# Reading a nanobody's interface with a cupin domain protein

A histidine on a loop marks the site considered here, along with a second histidine and several nonpolar side chains on nearby strands. They belong to the target, a bacterial cupin domain protein, and the binder is a nanobody.

Target sequence: MSAAYLHIADLCREAQPPENGILSRTIYQDDRIKAVLFGFAAGQELSEHTASTPATLQFLSGEATLLLGEDEKPAGPGTFVQMGAGLKHAIHAKTPTVMLLLLHKDKA

Starting nanobody: QLQLVESGGGLVQAGGSMRLSCAASGSVANYYMGWHRQAPGKQRELVAAIDGGALMYDDSVKGRFTISRDNTKNTVYLQMNSLKVEDTAVYYCARASSFFNPPAYWGQGTQVTVSS

Co-folded model of the target and the binder:
């Protein structure tokens, strides 16, 4: 029986930040979207990147610094970012941080 | 065209260890380099990756698997310890411009079979 939905009561419990490094977990994927939950140990970063598709970042716990294009922004619980394809970005966790990433598989 | 060639797979008993190698025909530095696996009837899934200075692991292998690379040899490694039957899969090496982008280059894969 295929499920009509996916329900996760608490995303923060699905990928708690590790002592060192970054934990990632794909929590959902279909033809249109890939959802990945990140747990960053304090001090970890995803260095400057671009994405070929639009991406959404939703911060769930911890404190981080974002680079969005040329702009530096703080991030914490409740911070939401929608990025167009091709925007340079970086993420630096100041404290243990949990972030949801949605990669959109739509054409731009 | 970049070529990626995996080696080191085979049959191993549960609880054992194995090291996979991915030889690249070009640079592995400053790229997303990842190990993915595909078990029978399942979709290919991320196992471990290096992207810049970040080491990333799927929750199912954290603490058991270690990814590393040797930029002078253009080679990426996956050290697999405490292997479980559930780790049985074809393991693929992949390169992308970043974690956010689908890999543009894949190897042909190496089979890892864990027997109990």
């Amino acid at each position: 029986m295929s499920a009509a939905y996916l329900h996760i009561a608490d995303l923060c419990r699905e990928a708690q930040p590790p002592e060192n490094g970054i934990l990632s977990r794909t929590i959902y994927q279909d033809d249109r979207i890939k959802a990945v939950l990140f747990g960053f140990a304090a001090g970890q970063e995803l260095s400057e990147h671009t994405a070929s598709t639009p991406a959404t970042l939703q911060f769930l716990s911890g404190e981080a610094t974002l680079l969005l294009g040329e702009d530096e922004k703080p991030a914490g619980p409740g911070t939401f970012v929608q990025m167009g394809a091709g925007l340079k970005h970086a993420i630096h966790a100041k404290t243990p941080t949990v972030m949801l990433l949605l990669l959109h598989k739509d054409k731009a | 065209q970049l070529q990626l060639v995996e080696s080191g797979g085979g049959l191993v008993q549960a609880g054992g260890s194995m090291r996979l190698s991915c030889a690249a025909s070009g640079s592995v530095a400053n790229y997303y380099m990842g190990w993915h696996r595909q078990a029978p009837g399942k979709q290919r899934e991320l196992v471990a990756a290096i992207d810049g200075g970040a080491l990333m692991y799927d929750d199912s292998v954290k603490g058991r698997f270690t990814i590393s690379r040797d930029n002078t040899k253009n080679t990426v490694y996956l050290q697999m310890n405490s292997l479980k039957v559930e780790d049985t899969a074809v393991y693929y090496c992949a390169r992308a411009s970043s974690f956010f982008n689908p890999p543009a280059y894949w190897g042909q894969g190496t089979q890892v079979t864990v027997s109990s």

All structures and binding effects here are model predictions, so experiments might show something different. Each variant is built on, and compared with, the best design so far, called the incumbent. Mutations are always in the binder, and numbering is sequential along each chain, with no antibody scheme.

## Asp58Glu and Phe99Val

Problem: What happens if an acid in CDR2 lengthens while an aromatic ring in CDR3 gives way to valine?

Solution: Predicted affinity decreases. Neither this variant nor the starting design has a reliable modelled placement on the target, so contacts cannot explain why.

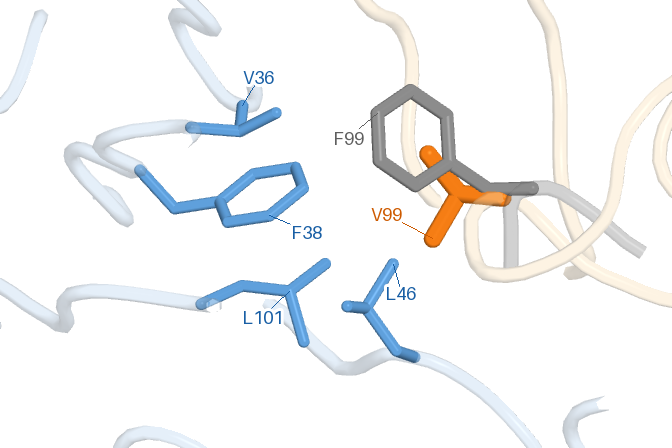
Phe99Val is shown with the old side chain in gray, the new one in orange, and target Val36, Phe38, Leu46 and Leu101 in blue. Here and below, any dashes link polar atoms that lie close in one sampled model; the description keeps to bonds found in a majority of the models.

## Asp58Glu

Problem: How does Asp58Glu fare alone?

Solution: It comes out behind in the prediction. The placement stays uncertain, but since the charge is unchanged, side-chain length may matter here.

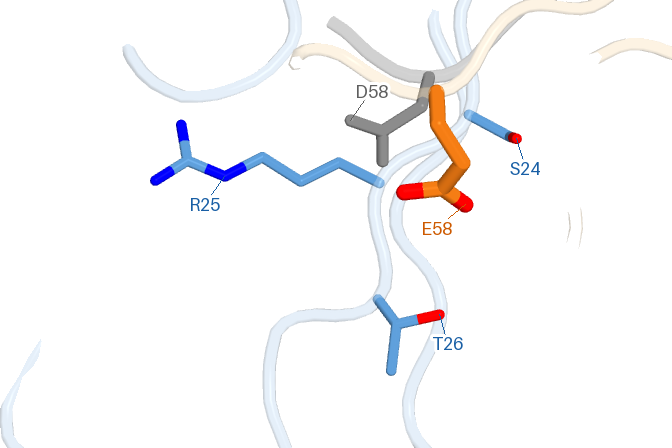
Asp58Glu is shown with target Ser24, Arg25 and Thr26.

## Phe100Ser and Asn101Ile

Problem: What if CDR3 trades a ring for a small hydroxyl group, and an amide for a branched hydrocarbon?

Solution: The pair is predicted to be harmful. There are no trustworthy contacts to read, and the two effects cannot be separated.

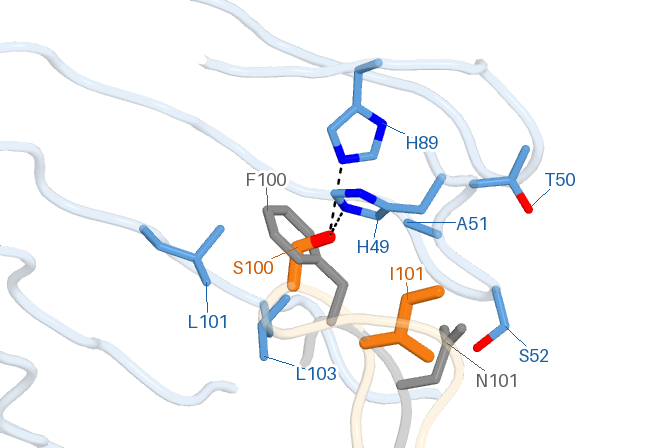
Phe100Ser and Asn101Ile are shown with target His49, Ala51, Ser52 and His89.

## Phe100Tyr

Problem: What does adding a hydroxyl to the binder's Phe100 do?

Solution: Predicted binding is reduced. The ring's surroundings may disfavor a longer, more polar tip, though no settled pose confirms this.

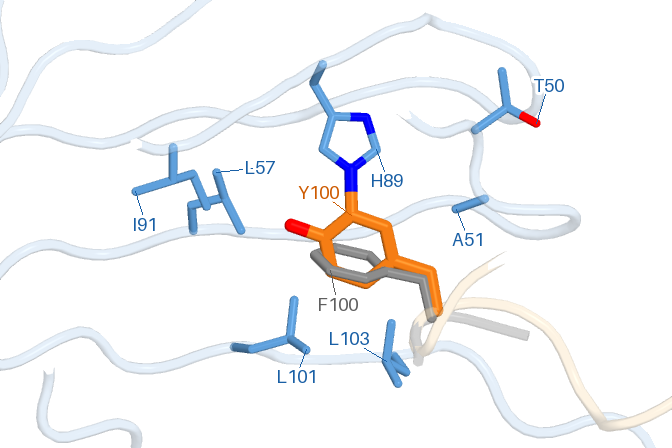
Phe100Tyr is shown with target Leu57, His89, Ile91 and Leu101.

## Tyr57His and Ser98Arg

Problem: How does a smaller ring in CDR2 combine with a long, positive side chain in CDR3?

Solution: This variant falls behind in the prediction. Its position on the target is unresolved, leaving the cause open.

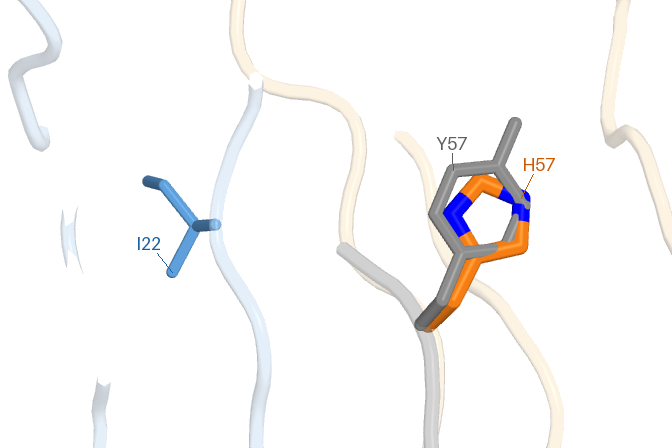
Tyr57His is shown with target Ile22.

## Met56Thr and Phe99Glu

Problem: What follows when two nonpolar residues become a polar threonine and a charged glutamate?

Solution: Predicted affinity drops. Losing nonpolar surface is a possible reason, but there is no dependable interface to check it against.

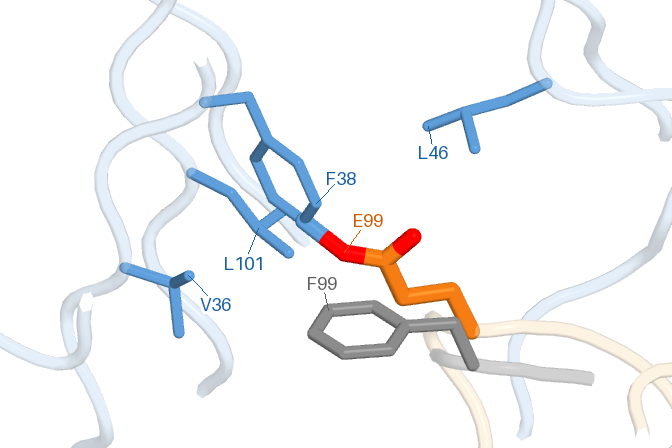
Phe99Glu is shown with target Val36, Phe38, Leu46 and Leu101.

## Met56Ile

Problem: What if the binder's flexible Met56, in CDR2, becomes isoleucine?

Solution: Predicted affinity increases greatly, and this variant becomes the incumbent. The nanobody now takes a well-defined pose, with its Ile56 against target Ile22 and Leu46. Isoleucine branches near the backbone and favors extended strands, so it may steady CDR2 on this nonpolar patch. Threonine shares the branch but is polar, although its earlier pairing with Phe99Glu prevents a clean comparison.

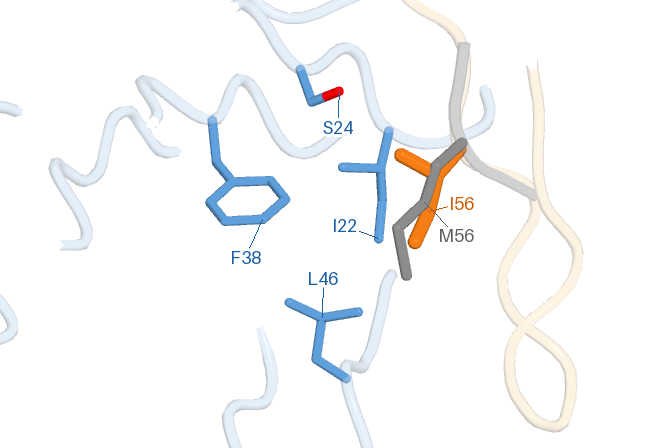
Met56Ile is shown with target Ile22, Ser24, Phe38 and Leu46.

## Phe99Tyr

Problem: With Met56Ile carried forward, what does a hydroxyl on the binder's Phe99 change?

Solution: Predicted binding is essentially unchanged, and the incumbent stays. Phenylalanine rests on target Val36, Phe38 and Leu101, and tyrosine keeps the latter two. Meanwhile, binder Phe100 gains contact with target Leu46, so the small shifts may offset each other.

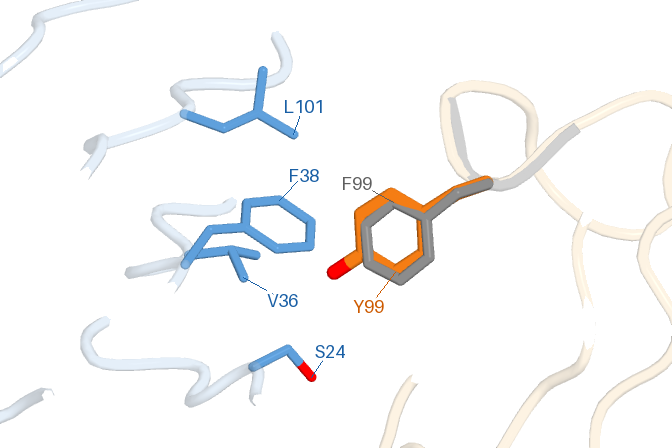
Phe99Tyr is shown with target Ser24, Val36, Phe38 and Leu101.

## Phe99Tyr and Phe100Pro

Problem: What if that same tyrosine is followed by proline?

Solution: The variant comes out far behind in the prediction and loses its defined pose. In the incumbent, Phe100 nestles among target Glu48, Ala51, His89, Leu101 and Leu103. Because Phe99Tyr alone is predicted to be harmless, proline is the likely cause: it lacks the aromatic ring's reach and constrains the backbone.

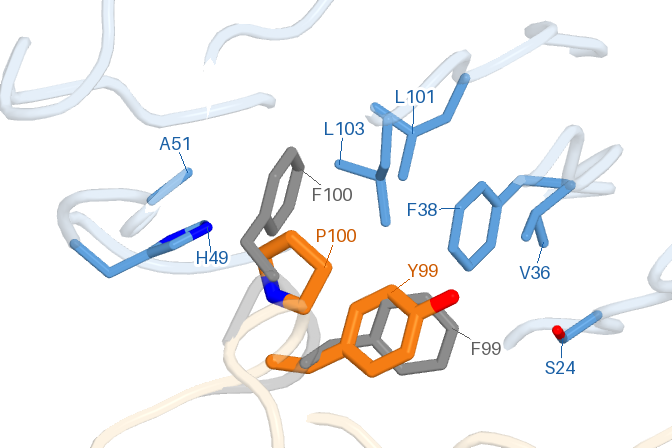
Phe100Pro and Phe99Tyr are shown with target Phe38, His49, Ala51 and Leu101.

## Phe99Thr and Phe100Tyr

Problem: How do threonine and tyrosine compare with the two CDR3 phenylalanines?

Solution: Predicted binding is reduced. Binder Thr99 retains target Phe38 but loses Val36 and Leu101. Binder Tyr100 gains target Leu46 and His49 while giving up Glu48 and Leu103. Both mutations may contribute, since threonine covers less nonpolar surface and Phe100Tyr is unfavorable in the starting design.

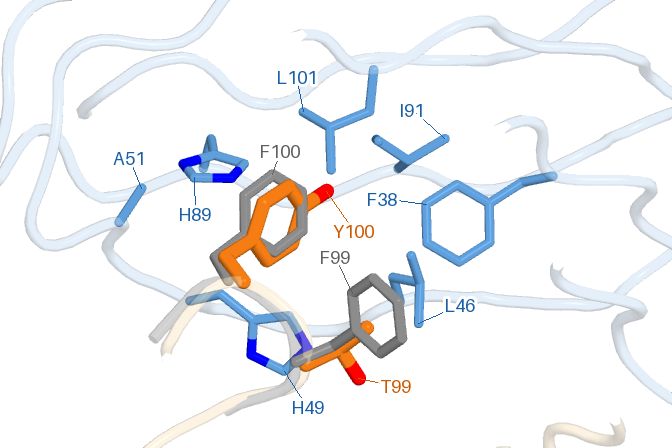
Phe100Tyr and Phe99Thr are shown with target Phe38, Leu46, His49 and His89.

## Ala54Ser and Tyr57Met

Problem: What happens when CDR2 gains a serine hydroxyl and swaps a tyrosine for methionine?

Solution: The pair comes out ahead in the prediction, and both mutations join the incumbent. Binder Ala54 only grazes the target, whereas Ser54 lies against target Ile22 and hydrogen-bonds to Gln44 and the Glu45 backbone. Binder position 57 keeps its backbone hydrogen bonds to target Ile22 and Ser24, and binder Asp59 gains contact with target Leu23. The new polar bonds offer a plausible explanation, but neither mutation is tested alone.

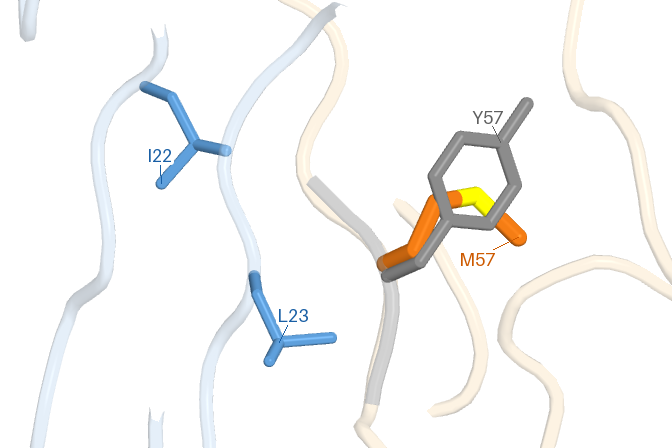
Tyr57Met is shown with target Ile22 and Leu23.

## Leu55Met and Asn101Tyr

Problem: What comes of an unbranched side chain at binder position 55 and an aromatic one at 101?

Solution: Predicted affinity decreases sharply. Binder position 55 keeps its backbone bond to target Ile22. Binder Asn101, however, hydrogen-bonds to target Ser52 and the backbones of Thr50 and Ser52, and tyrosine exchanges these for a bond to the target's Thr53 backbone and contact with Thr53 and Leu103. Binder Phe99 also leaves target Leu101 and meets Leu46. The compact amide probably suits this target loop better, though Leu55Met may share the cost.

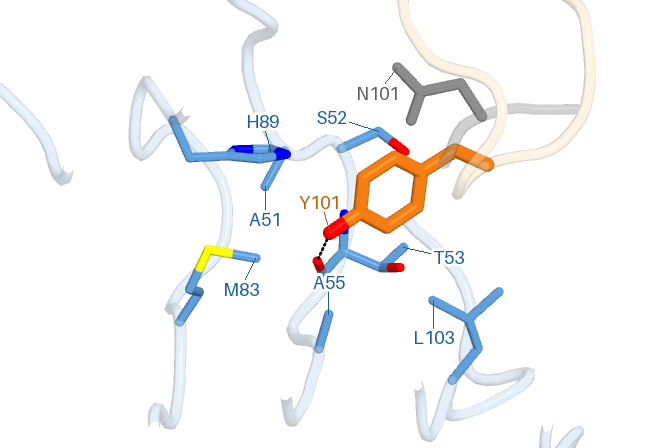
Asn101Tyr is shown with target Ala51, Ser52, Thr53 and Leu103.

## Ser54His and Ser98Asn

Problem: What if two interface serines become larger polar residues?

Solution: The combination is predicted to be very harmful. Binder His54 keeps the hydrogen bonds to target Gln44 and Glu45 but loses Ile22. Binder Asn98 stays against target His49 and adds a bond to the Thr50 backbone, while binder Phe100 loses target Leu57. The extra hydrogen bond may be outweighed by disturbed nonpolar packing.

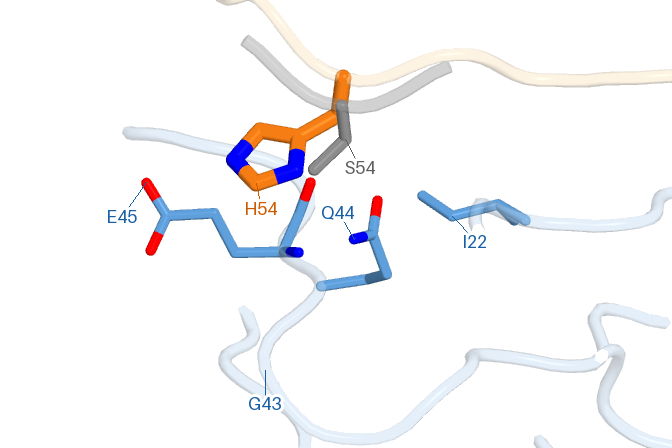
Ser54His is shown with target Ile22, Gly43, Gln44 and Glu45.

## Asp51Met and Ser98Leu

Problem: How do larger, nonpolar side chains fare at binder positions 51 and 98?

Solution: Predicted binding is greatly reduced, with no reliable pose remaining. In the incumbent, Asp51 brushes target Glu45, Leu46 and Ser47, and the binder's Ser98 touches target His49. This largely polar stretch may accommodate greasy bulk poorly, but either mutation could be responsible.

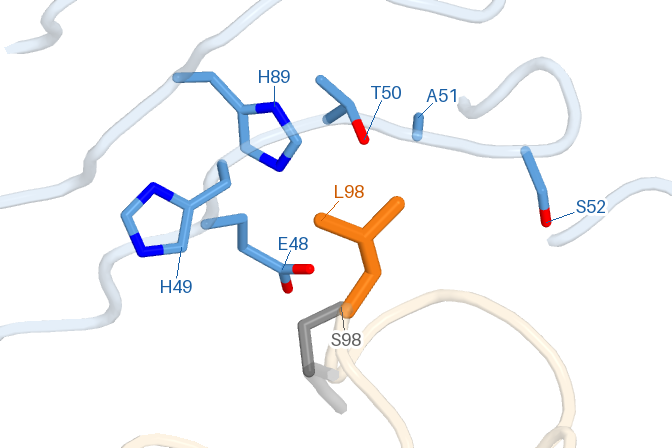
Ser98Leu is shown with target Glu48, His49, Thr50 and His89.

## Gly52Leu and Asp58Thr

Problem: What if a CDR2 glycine becomes leucine while an aspartate becomes threonine?

Solution: This variant lands far behind in the prediction, and its placement becomes uncertain. Binder Gly52 only skims target Ser47, as binder Asp58 does target Leu23 and Ser24. Such light contacts explain little, so these residues may instead support the shape of CDR2.

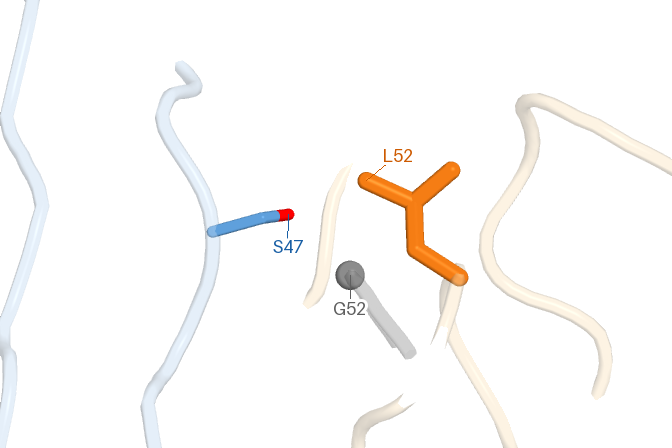
Gly52Leu is shown near target Ser47, with the variant laid onto the earlier design's pose.

## Met57Tyr and Phe99Pro

Problem: What results from restoring tyrosine at binder position 57 and placing proline at 99?

Solution: Predicted affinity decreases. The backbone bonds at binder position 57 persist, but Pro99 meets target Leu46 and His49 in place of Val36, Phe38 and Leu101. Other contacts rearrange: binder Phe100 gains target Phe38 and loses Ala55, and binder Ser54 loses target Ile22. Removing the aromatic ring plausibly hurts, although the reversion may also count.

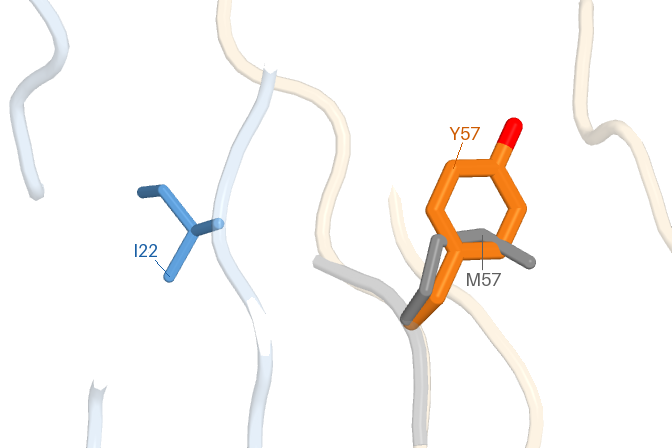
Met57Tyr is shown with target Ile22.

## Asp58His and Asn101Gln

Problem: How does histidine at binder position 58 combine with a longer amide at 101?

Solution: Predicted binding is much reduced, and the pose is no longer dependable. Glutamine may overshoot the hydrogen bonds that asparagine makes with target Thr50 and Ser52. Yet every variant replacing binder Asp58 also falls behind, despite that residue's faint contacts, so the cause is ambiguous.

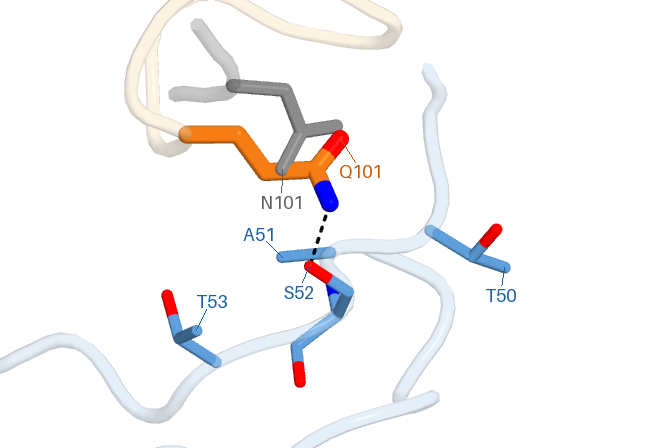
Asn101Gln is shown with target Thr50, Ala51, Ser52 and Thr53.

## Tyr32Phe and Phe99Tyr

Problem: What if a CDR1 ring loses a hydroxyl while a CDR3 ring gains one?

Solution: Predicted binding is improved, making this variant the incumbent. Binder Tyr99 covers target Val36, Phe38 and Leu101 just as phenylalanine does, and neither residue at binder position 32 steadily touches the target. Binder Asp51 gains a hydrogen bond to the backbone of target Ser47. Phe99Tyr alone is neutral in an earlier incumbent, which suggests an indirect effect of Tyr32Phe or of the combination, but the contacts do not settle it.

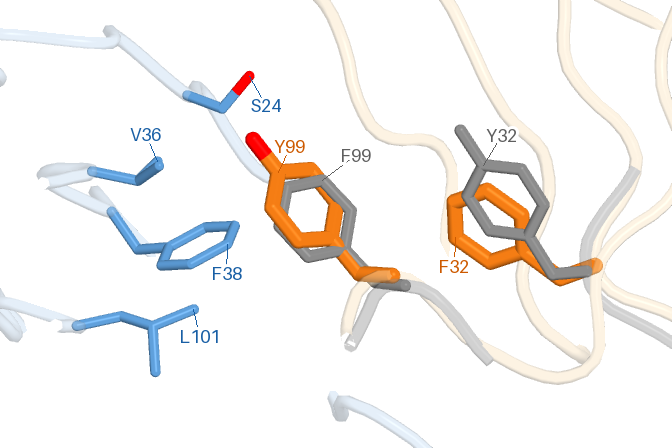
Phe99Tyr and Tyr32Phe are shown with target Ser24, Val36, Phe38 and Leu101.

## What this target wants from a binder

The best design of the series carries Tyr32Phe, Ala54Ser, Met56Ile, Tyr57Met and Phe99Tyr. It comes out far ahead of the start in the prediction, with a confidently modelled interface.

Final nanobody: QLQLVESGGGLVQAGGSMRLSCAASGSVANYFMGWHRQAPGKQRELVAAIDGGSLIMDDSVKGRFTISRDNTKNTVYLQMNSLKVEDTAVYYCARASSYFNPPAYWGQGTQVTVSS

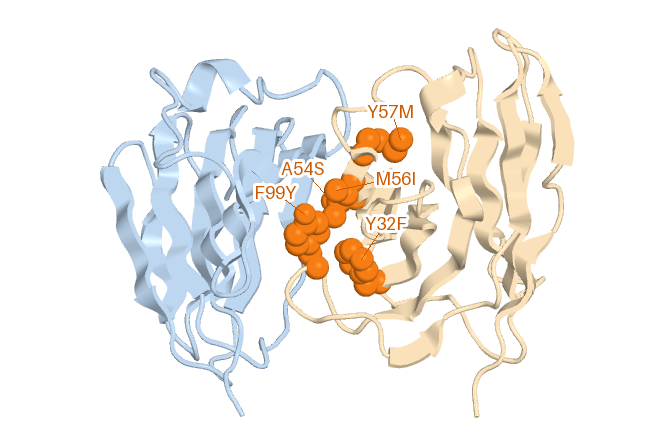
The final complex is shown with the target in pale blue, the binder in pale orange, and side chains that differ from the start as orange spheres.

The predictions favor a binder whose backbone at positions 55, 57 and 59 pairs with the target strand bearing Ile22 and Ser24. Within that stretch they favor branched, nonpolar Ile56 in the binder, the one mutation with a large predicted benefit on its own. Small polar residues fit alongside, with binder Ser54 bonding to target Gln44 and Glu45, and binder Asp51 to target Ser47.

In CDR3, the predictions favor a small Ser98 beside target His49, followed by phenylalanine or tyrosine over target Val36, Phe38 and Leu101. Binder position 100 prefers phenylalanine, set among target His49, His89 and the surrounding alanines and leucines. Binder Asn101 supplies a short amide for the target loop at Thr50 and Ser52.

The predictions disfavor Phe100Tyr and Asp58Glu individually. On the less certain evidence of paired mutations, they also argue against removing either aromatic ring at binder positions 99 and 100, or adding bulk to the best design at positions 51, 52, 54, 98 and 101.